The starting design was a 115-residue nanobody that sat against a DUF4440 domain-containing protein from Actinomycetes, using its three CDR loops and part of its framework.

Target sequence: MSNQPDQDVVDVVETYVRGVTTADAPTVASAFSDDAHMWGYLGDEYVSVPISGFLEVVATGPDPAEWIEDYHHAIRDVEVSGDVARAVLDETGYAGANFTNYFTLVRASERWQIVSKTFMLTE

Starting nanobody: QVQLQESGGGLVQAGGSLRLSCAASGSVSRILLLTWYRQAPGKQREWVATMLLGEIIRYASSVEGRFTLSRDNAKNTVYLQMNSLKPEDTAVYYCNLFGDNKLYWGQGTQVTVSS

Co-folded model of the target and the binder:
Amino acid sequence: MSNQPDQDVVDVVETYVRGVTTADAPTVASAFSDDAHMWGYLGDEYVSVPISGFLEVVATGPDPAEWIEDYHHAIRDVEVSGDVARAVLDETGYAGANFTNYFTLVRASERWQIVSKTFMLTE
Amino acid sequence: QVQLQESGGGLVQAGGSLRLSCAASGSVSRILLLTWYRQAPGKQREWVATMLLGEIIRYASSVEGRFTLSRDNAKNTVYLQMNSLKPEDTAVYYCNLFGDNKLYWGQGTQVTVSS
Repeated sequence: MSNQPDQDVVDVVETYVRGVTTADAPTVASAFSDDAHMWGYLGDEYVSVPISGFLEVVATGPDPAEWIEDYHHAIRDVEVSGDVARAVLDETGYAGANFTNYFTLVRASERWQIVSKTFMLTE
Repeated sequence: QVQLQESGGGLVQAGGSLRLSCAASGSVSRILLLTWYRQAPGKQREWVATMLLGEIIRYASSVEGRFTLSRDNAKNTVYLQMNSLKPEDTAVYYCNLFGDNKLYWGQGTQVTVSS
């Protein structure tokens, strides 16, 4: 377990990455609060759904073997203020598309968890 | 929540063709993301094809060149044309649809390919 709050937040975002790159919806879910929500844009189309909608996409979407060779990610702009945080995840080659994901997180019951995902399809 | 209706499954001989369709039971004005996947008994779920923004189409390598997604905007229906079918294509085929900020799913249609 990390002794740094920033690393704890990074670890949660890396759990998200591991879940999507293995198509393991339970792993993705473990990075989020139960009531987390996502908002964003796929091109010019607005999206607003509970995170359970994203979990279904992970469970039924393209097999990672079809795109993982081209997948890259970077975590940046991690900022922790007590029991709240933010982080940005840049992804290239996720199922053939590129995304920037803005996360907000809380620490509750000794666990950091993502409460919001705001995203933009960048390619 | 609106359900999807998959149809077009059935029994076909190897080398034959089937056309599956996926239509929402309610009104969906905009299809943003549509995914076909399939599952045979005792097997893991397998992704087949995805249509993003009604235009960007990706196929699993196991079906590319044999299967084609298309959309009939007039009927708000998406089709999966399956040609050169093989026994290994035998499965229940499901569609998921994300549109109008809602996720829709169906109960599947059986495809059986006999040798």

All structures and outcomes here were computed, and none was measured. Numbering runs sequentially along each chain, without an antibody scheme.

On the target's strands, L42 met the binder's L32, L52 and L53, and E45 formed a salt bridge with its R30. In CDR3, F98 lay against target V47 and V49, and N101 hydrogen-bonded to the backbone of target S48. Framework residues Y37, R45 and W47 covered the target's T60 to P62 and E66. Each step edited the best design so far and was compared with it.

With T35S in CDR1 and N101I and L103S in CDR3, the binder was predicted to hold the target less firmly. N101 had bonded to target S48, L103 had rested on target G53, and T35 had grazed target T60. The variant had no reliable placement, though losing both an amide and a leucine's nonpolar surface could explain the result.

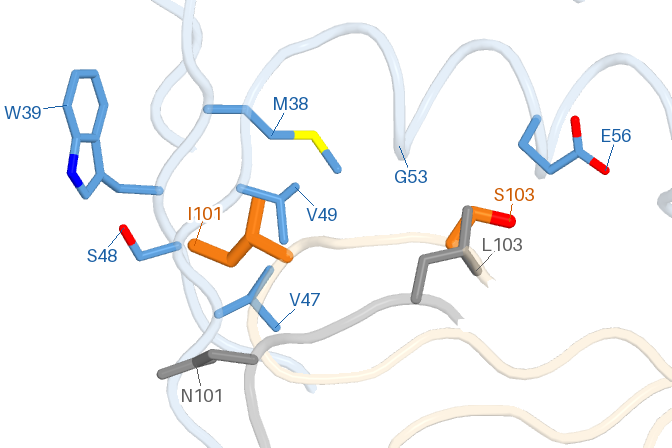
N101I and L103S, laid onto the earlier pose near target S48, V49 and G53, with old side chains gray, new ones orange and target residues blue. Throughout, dashed lines are the polar contacts of just the one model drawn; some don't hold up in repeat predictions, and the text doesn't count them.

The T35M and N101I variant probably bound worse, by prediction, and its position was also uncertain. Isoleucine has no side-chain group to bond with target S48, but the longer methionine beside target T60 may have contributed too.

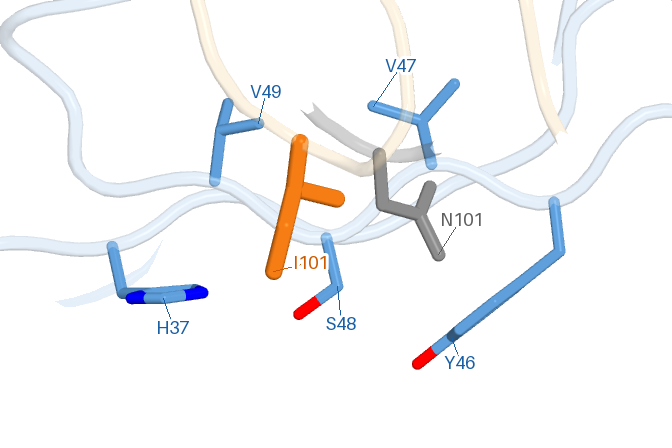
N101I, laid onto the earlier pose near target V47, S48 and V49.

Together, T35I, T50I in CDR2 and N101R pushed predicted binding downward, leaving no dependable pose. The threonines had only brushed target T60 and P62. Arginine can donate hydrogen bonds, but may have been too long to replace asparagine at the target's strand.

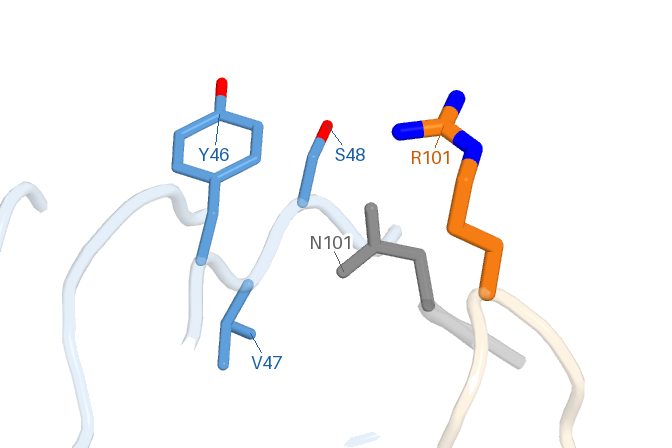
N101R, laid onto the earlier pose near target Y46, V47 and S48.

When L53Q and N101P went into the binder, predicted affinity fell, and the complex could not be modelled reliably. Glutamine put a polar group where leucine had touched target L42 and E45. Proline removed the amide that had faced target S48 and would also constrain CDR3.

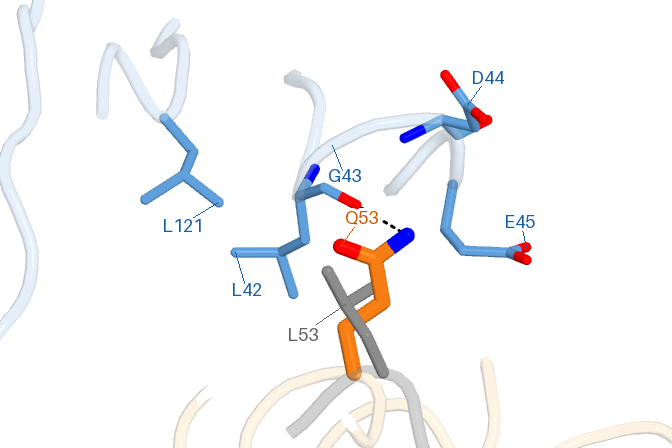
L53Q, with target L42, E45 and L121.

The computed effect of F98W and L103T on binding was detrimental. F98 had covered target V47 and V49, and L103 target G53. The new arrangement was unresolved, so a crowded tryptophan and a too-short threonine were both possible causes.

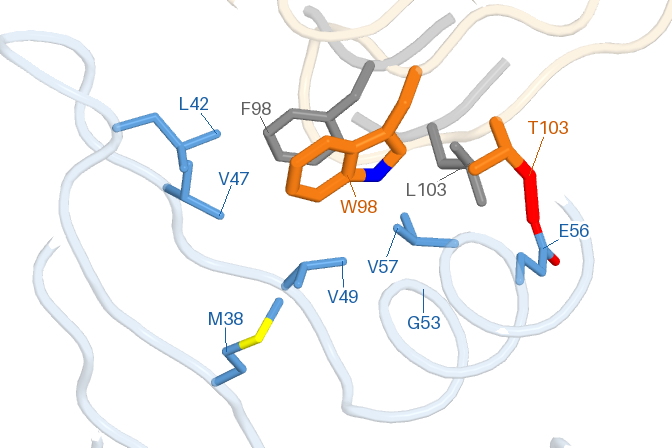
F98W and L103T, with target V47, V49, G53 and V57.

With N96Q and F98I in CDR3, the binder was expected to grip the target more weakly, and no trustworthy pose emerged. Glutamine's extra carbon may have spoiled the hydrogen bond from N96 to target T60, while isoleucine offered the target's valines less surface than a ring.

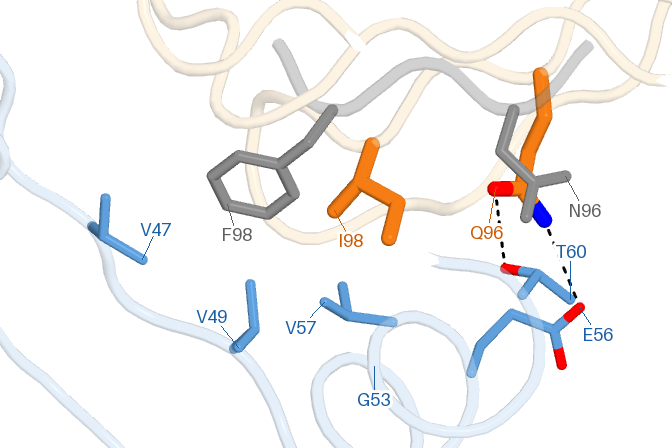
F98I and N96Q, with target V47, V49 and T60.

The L53I and F98L variant was predicted to bind about equally. I53 kept target E45 but lost L42, and L98 left target V47 and only skimmed V49. The thinner contacts did not explain the tie, although both positions had stayed hydrophobic. The starting design remained the best so far.

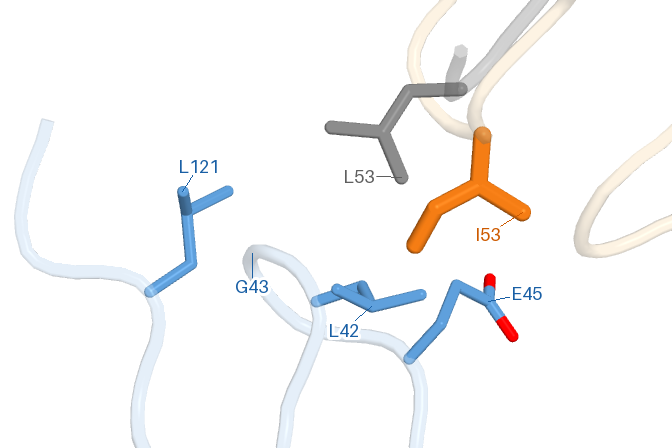
L53I, with target L42, E45 and L121.

T50W in CDR2 and K102E in CDR3 moved modelled binding upward, and both were carried forward. Where threonine had scarcely reached target P62, tryptophan lay against P62 and A95. Aromatic rings sit well on proline, making this a plausible source of the gain. Position 102 had no lasting contact before or after, but an effect of its charge reversal could not be excluded.

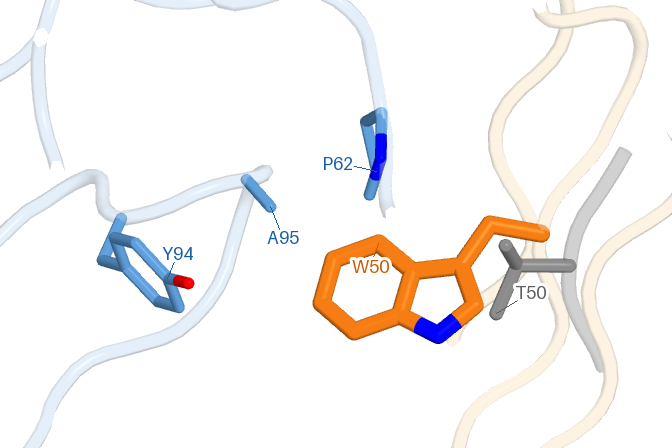
T50W, with target P62, Y94 and A95.

When L52Y in CDR2 and F98L were introduced, predicted affinity fell sharply, with no credible placement. L52 had leaned on target L42, and F98 on target V49. Since F98L had been tolerated in another combination, the bulky tyrosine was the likelier cause.

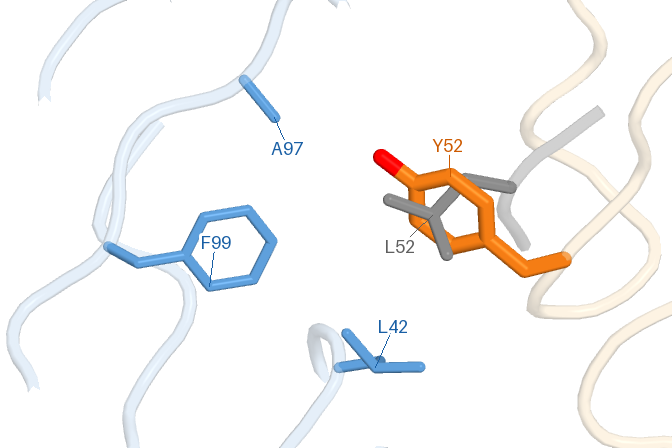
L52Y, with target L42, A97 and F99.

The predicted effect of L52P, R58K and N101D was unfavorable, and the binder's position was left in doubt. Proline shortened the side chain facing target L42. Lysine replaced a CDR2 arginine that had touched target G96 and bonded to its backbone. Aspartate, unlike asparagine, offered no side-chain donor for the backbone of target S48.

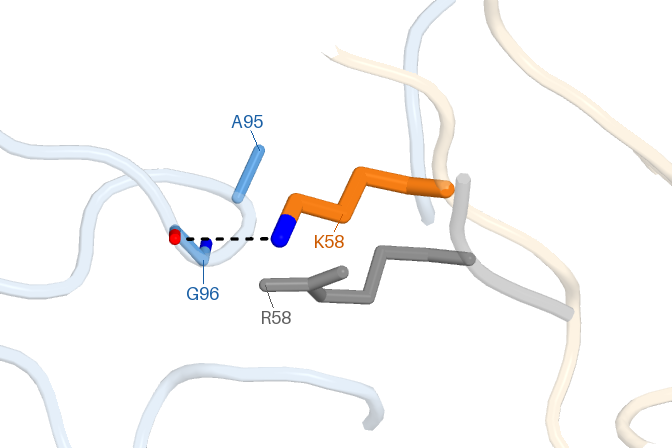
R58K, with target A95 and G96.

With L33I, G54D and R58Q, the binder was predicted to hold the target more firmly, and all three were kept. I33 only brushed target L42 and V57, whereas L33 had pressed against V57, and position 54 stayed without a steady partner. Q58 traded arginine's hold on target G96 for contact with A95. The binder's L32 gained target L42, L52 gained L121 and I56 gained G96, while L53 lost E45. This suggested a better nonpolar fit overall, attributable to no single edit.

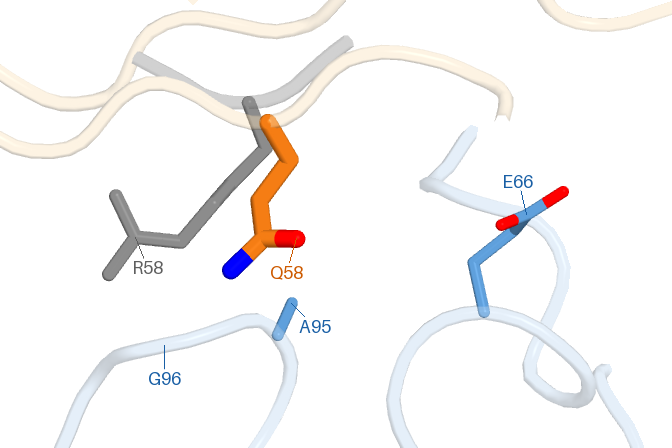
R58Q, with target E66, A95 and G96.

The L52I and N101E variant probably bound worse, according to the modelling. L52 had bridged target L42 and L121, but isoleucine, which branches nearer the backbone, just grazed L42. E101 lost the hydrogen bond to target S48 and the contact with V49, only skimming S48 and P50. The binder's I56 also left target G96 and A97. New contacts from L53 to target E45 and Q58 to target A95 apparently did not compensate.

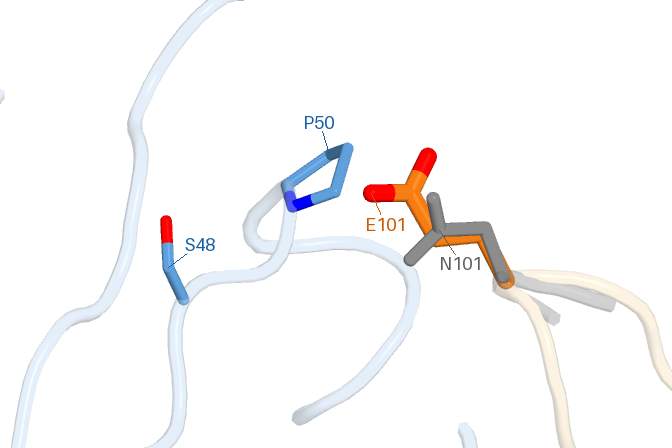
N101E near target S48 and P50, with the old binder laid onto the new pose.

L32I, Y59W and L103I nudged none of their positions toward new partners, yet drove predicted binding downward. I32 still met target L42 and E45, W59 brushed target E66, and I103 rested on target E56. Elsewhere Q58 gained target P62 and a bond to A95, while L52 lost target L121. That loss may have mattered, but the contacts gave no clear explanation.

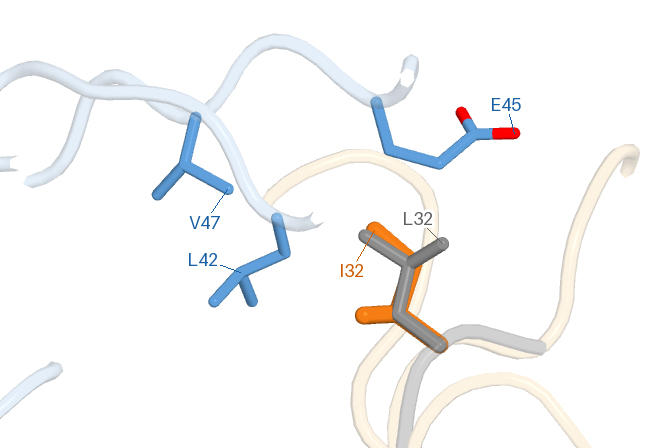
L32I, with target L42, E45 and V47.

When W50T, Q58R and L103V were put in, computed affinity dropped. The first two restored starting residues: T50 kept target P62 but lost A95, and R58 kept A95 while bonding to the backbone of target E66. V103 stayed on target E56. The binder's Y37 gained a bond to target G61, and L52 again lost L121. Added hydrogen bonds seemed not to repay the lost nonpolar contact.

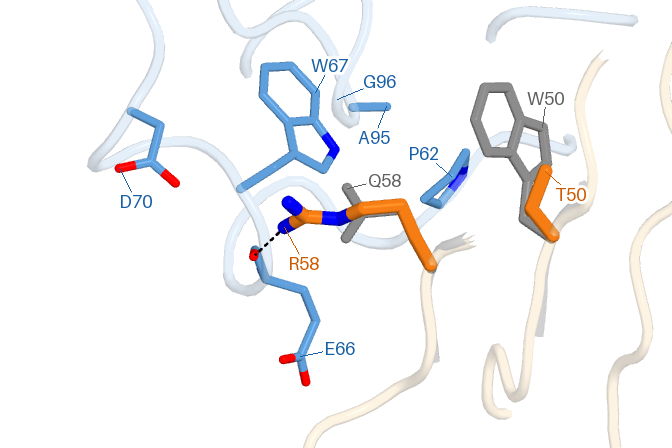
Q58R and W50T, with target P62, E66, A95 and G96.

The modelled effect of G99A and D100N in CDR3 was favorable, and both were carried forward. Neither position touched the target steadily, before or after. The binder's F98 shifted from target V49 to V57, and Q58 gained target P62 and a hydrogen bond to the backbone of A95. The benefit was presumably indirect, perhaps from a stiffer loop or less negative charge near an acidic target.

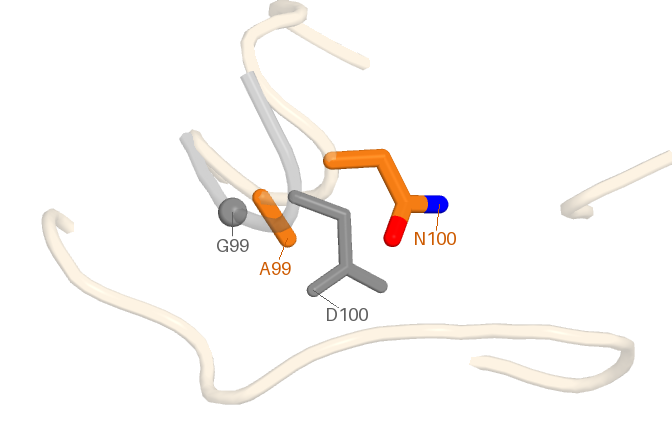
G99A and D100N, with no target residue close enough to be drawn.

With R30Y and T35S in CDR1, the binder was predicted to hold the target far less firmly. The salt bridge to target E45 vanished, Y30 lay on target V49, and S35 lost threonine's light touch on target T60. The pose shifted: L32 left target L42 and E45 for G53, I33 settled on target E56 and V57, and Y37 left target T60. The salt bridge may have anchored the binder's orientation, though R30Y was not tested alone.

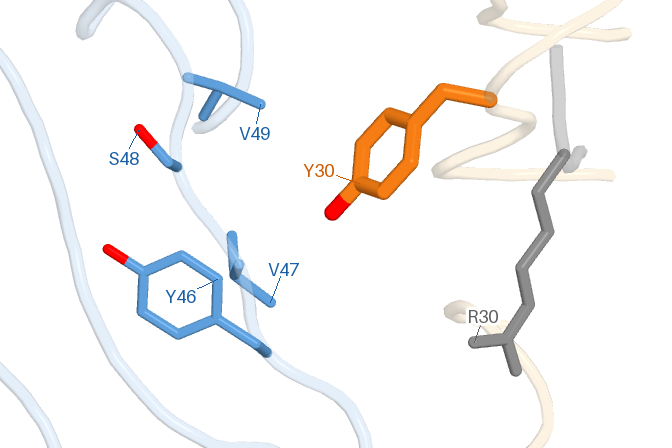
R30Y near target V47, S48 and V49, with the old binder laid onto the new pose.

The best design overall carried L33I, T50W, G54D, R58Q, G99A, D100N and K102E. It was predicted to bind far better than the start, with a confidently modelled interface.

Final nanobody: QVQLQESGGGLVQAGGSLRLSCAASGSVSRILILTWYRQAPGKQREWVAWMLLDEIIQYASSVEGRFTLSRDNAKNTVYLQMNSLKPEDTAVYYCNLFANNELYWGQGTQVTVSS

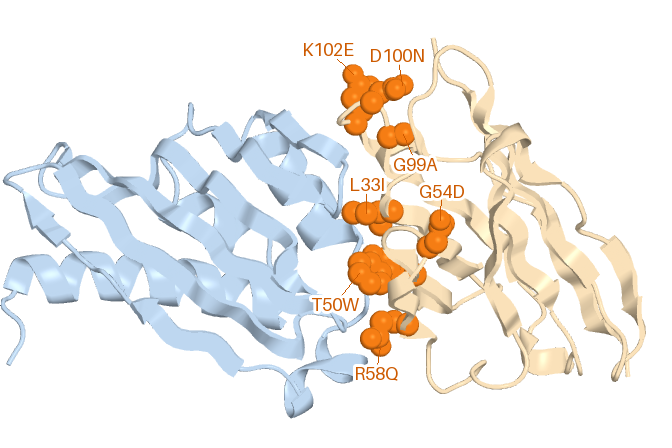
The whole final complex, with the target pale blue, the binder pale orange and side chains that differ from the start as orange spheres.

Although no edit was isolated, the predictions favored a largely nonpolar interface with a few well-placed polar partners. On the target's strands, they favored a positive R30 opposite E45, leucines at binder positions 32 and 52 around L42, and the short, neutral amide of N101 at the S48 backbone. Over the target's loops, they favored the large ring of W50 on P62 and A95, Q58 at the A95 backbone, and hydrophobic I56 on G96. The binder's F98 and L103 covered target V47, E56 and V57, while framework Y37, W47 and W105 covered target T60, P62 and E66.

The predictions argued against replacing the binder's R30, T35, L52, N101 or L103, since every variant that did so fared worse, even with similar side chains. They allowed more freedom at binder positions 54, 99, 100 and 102, which had no steady target contact.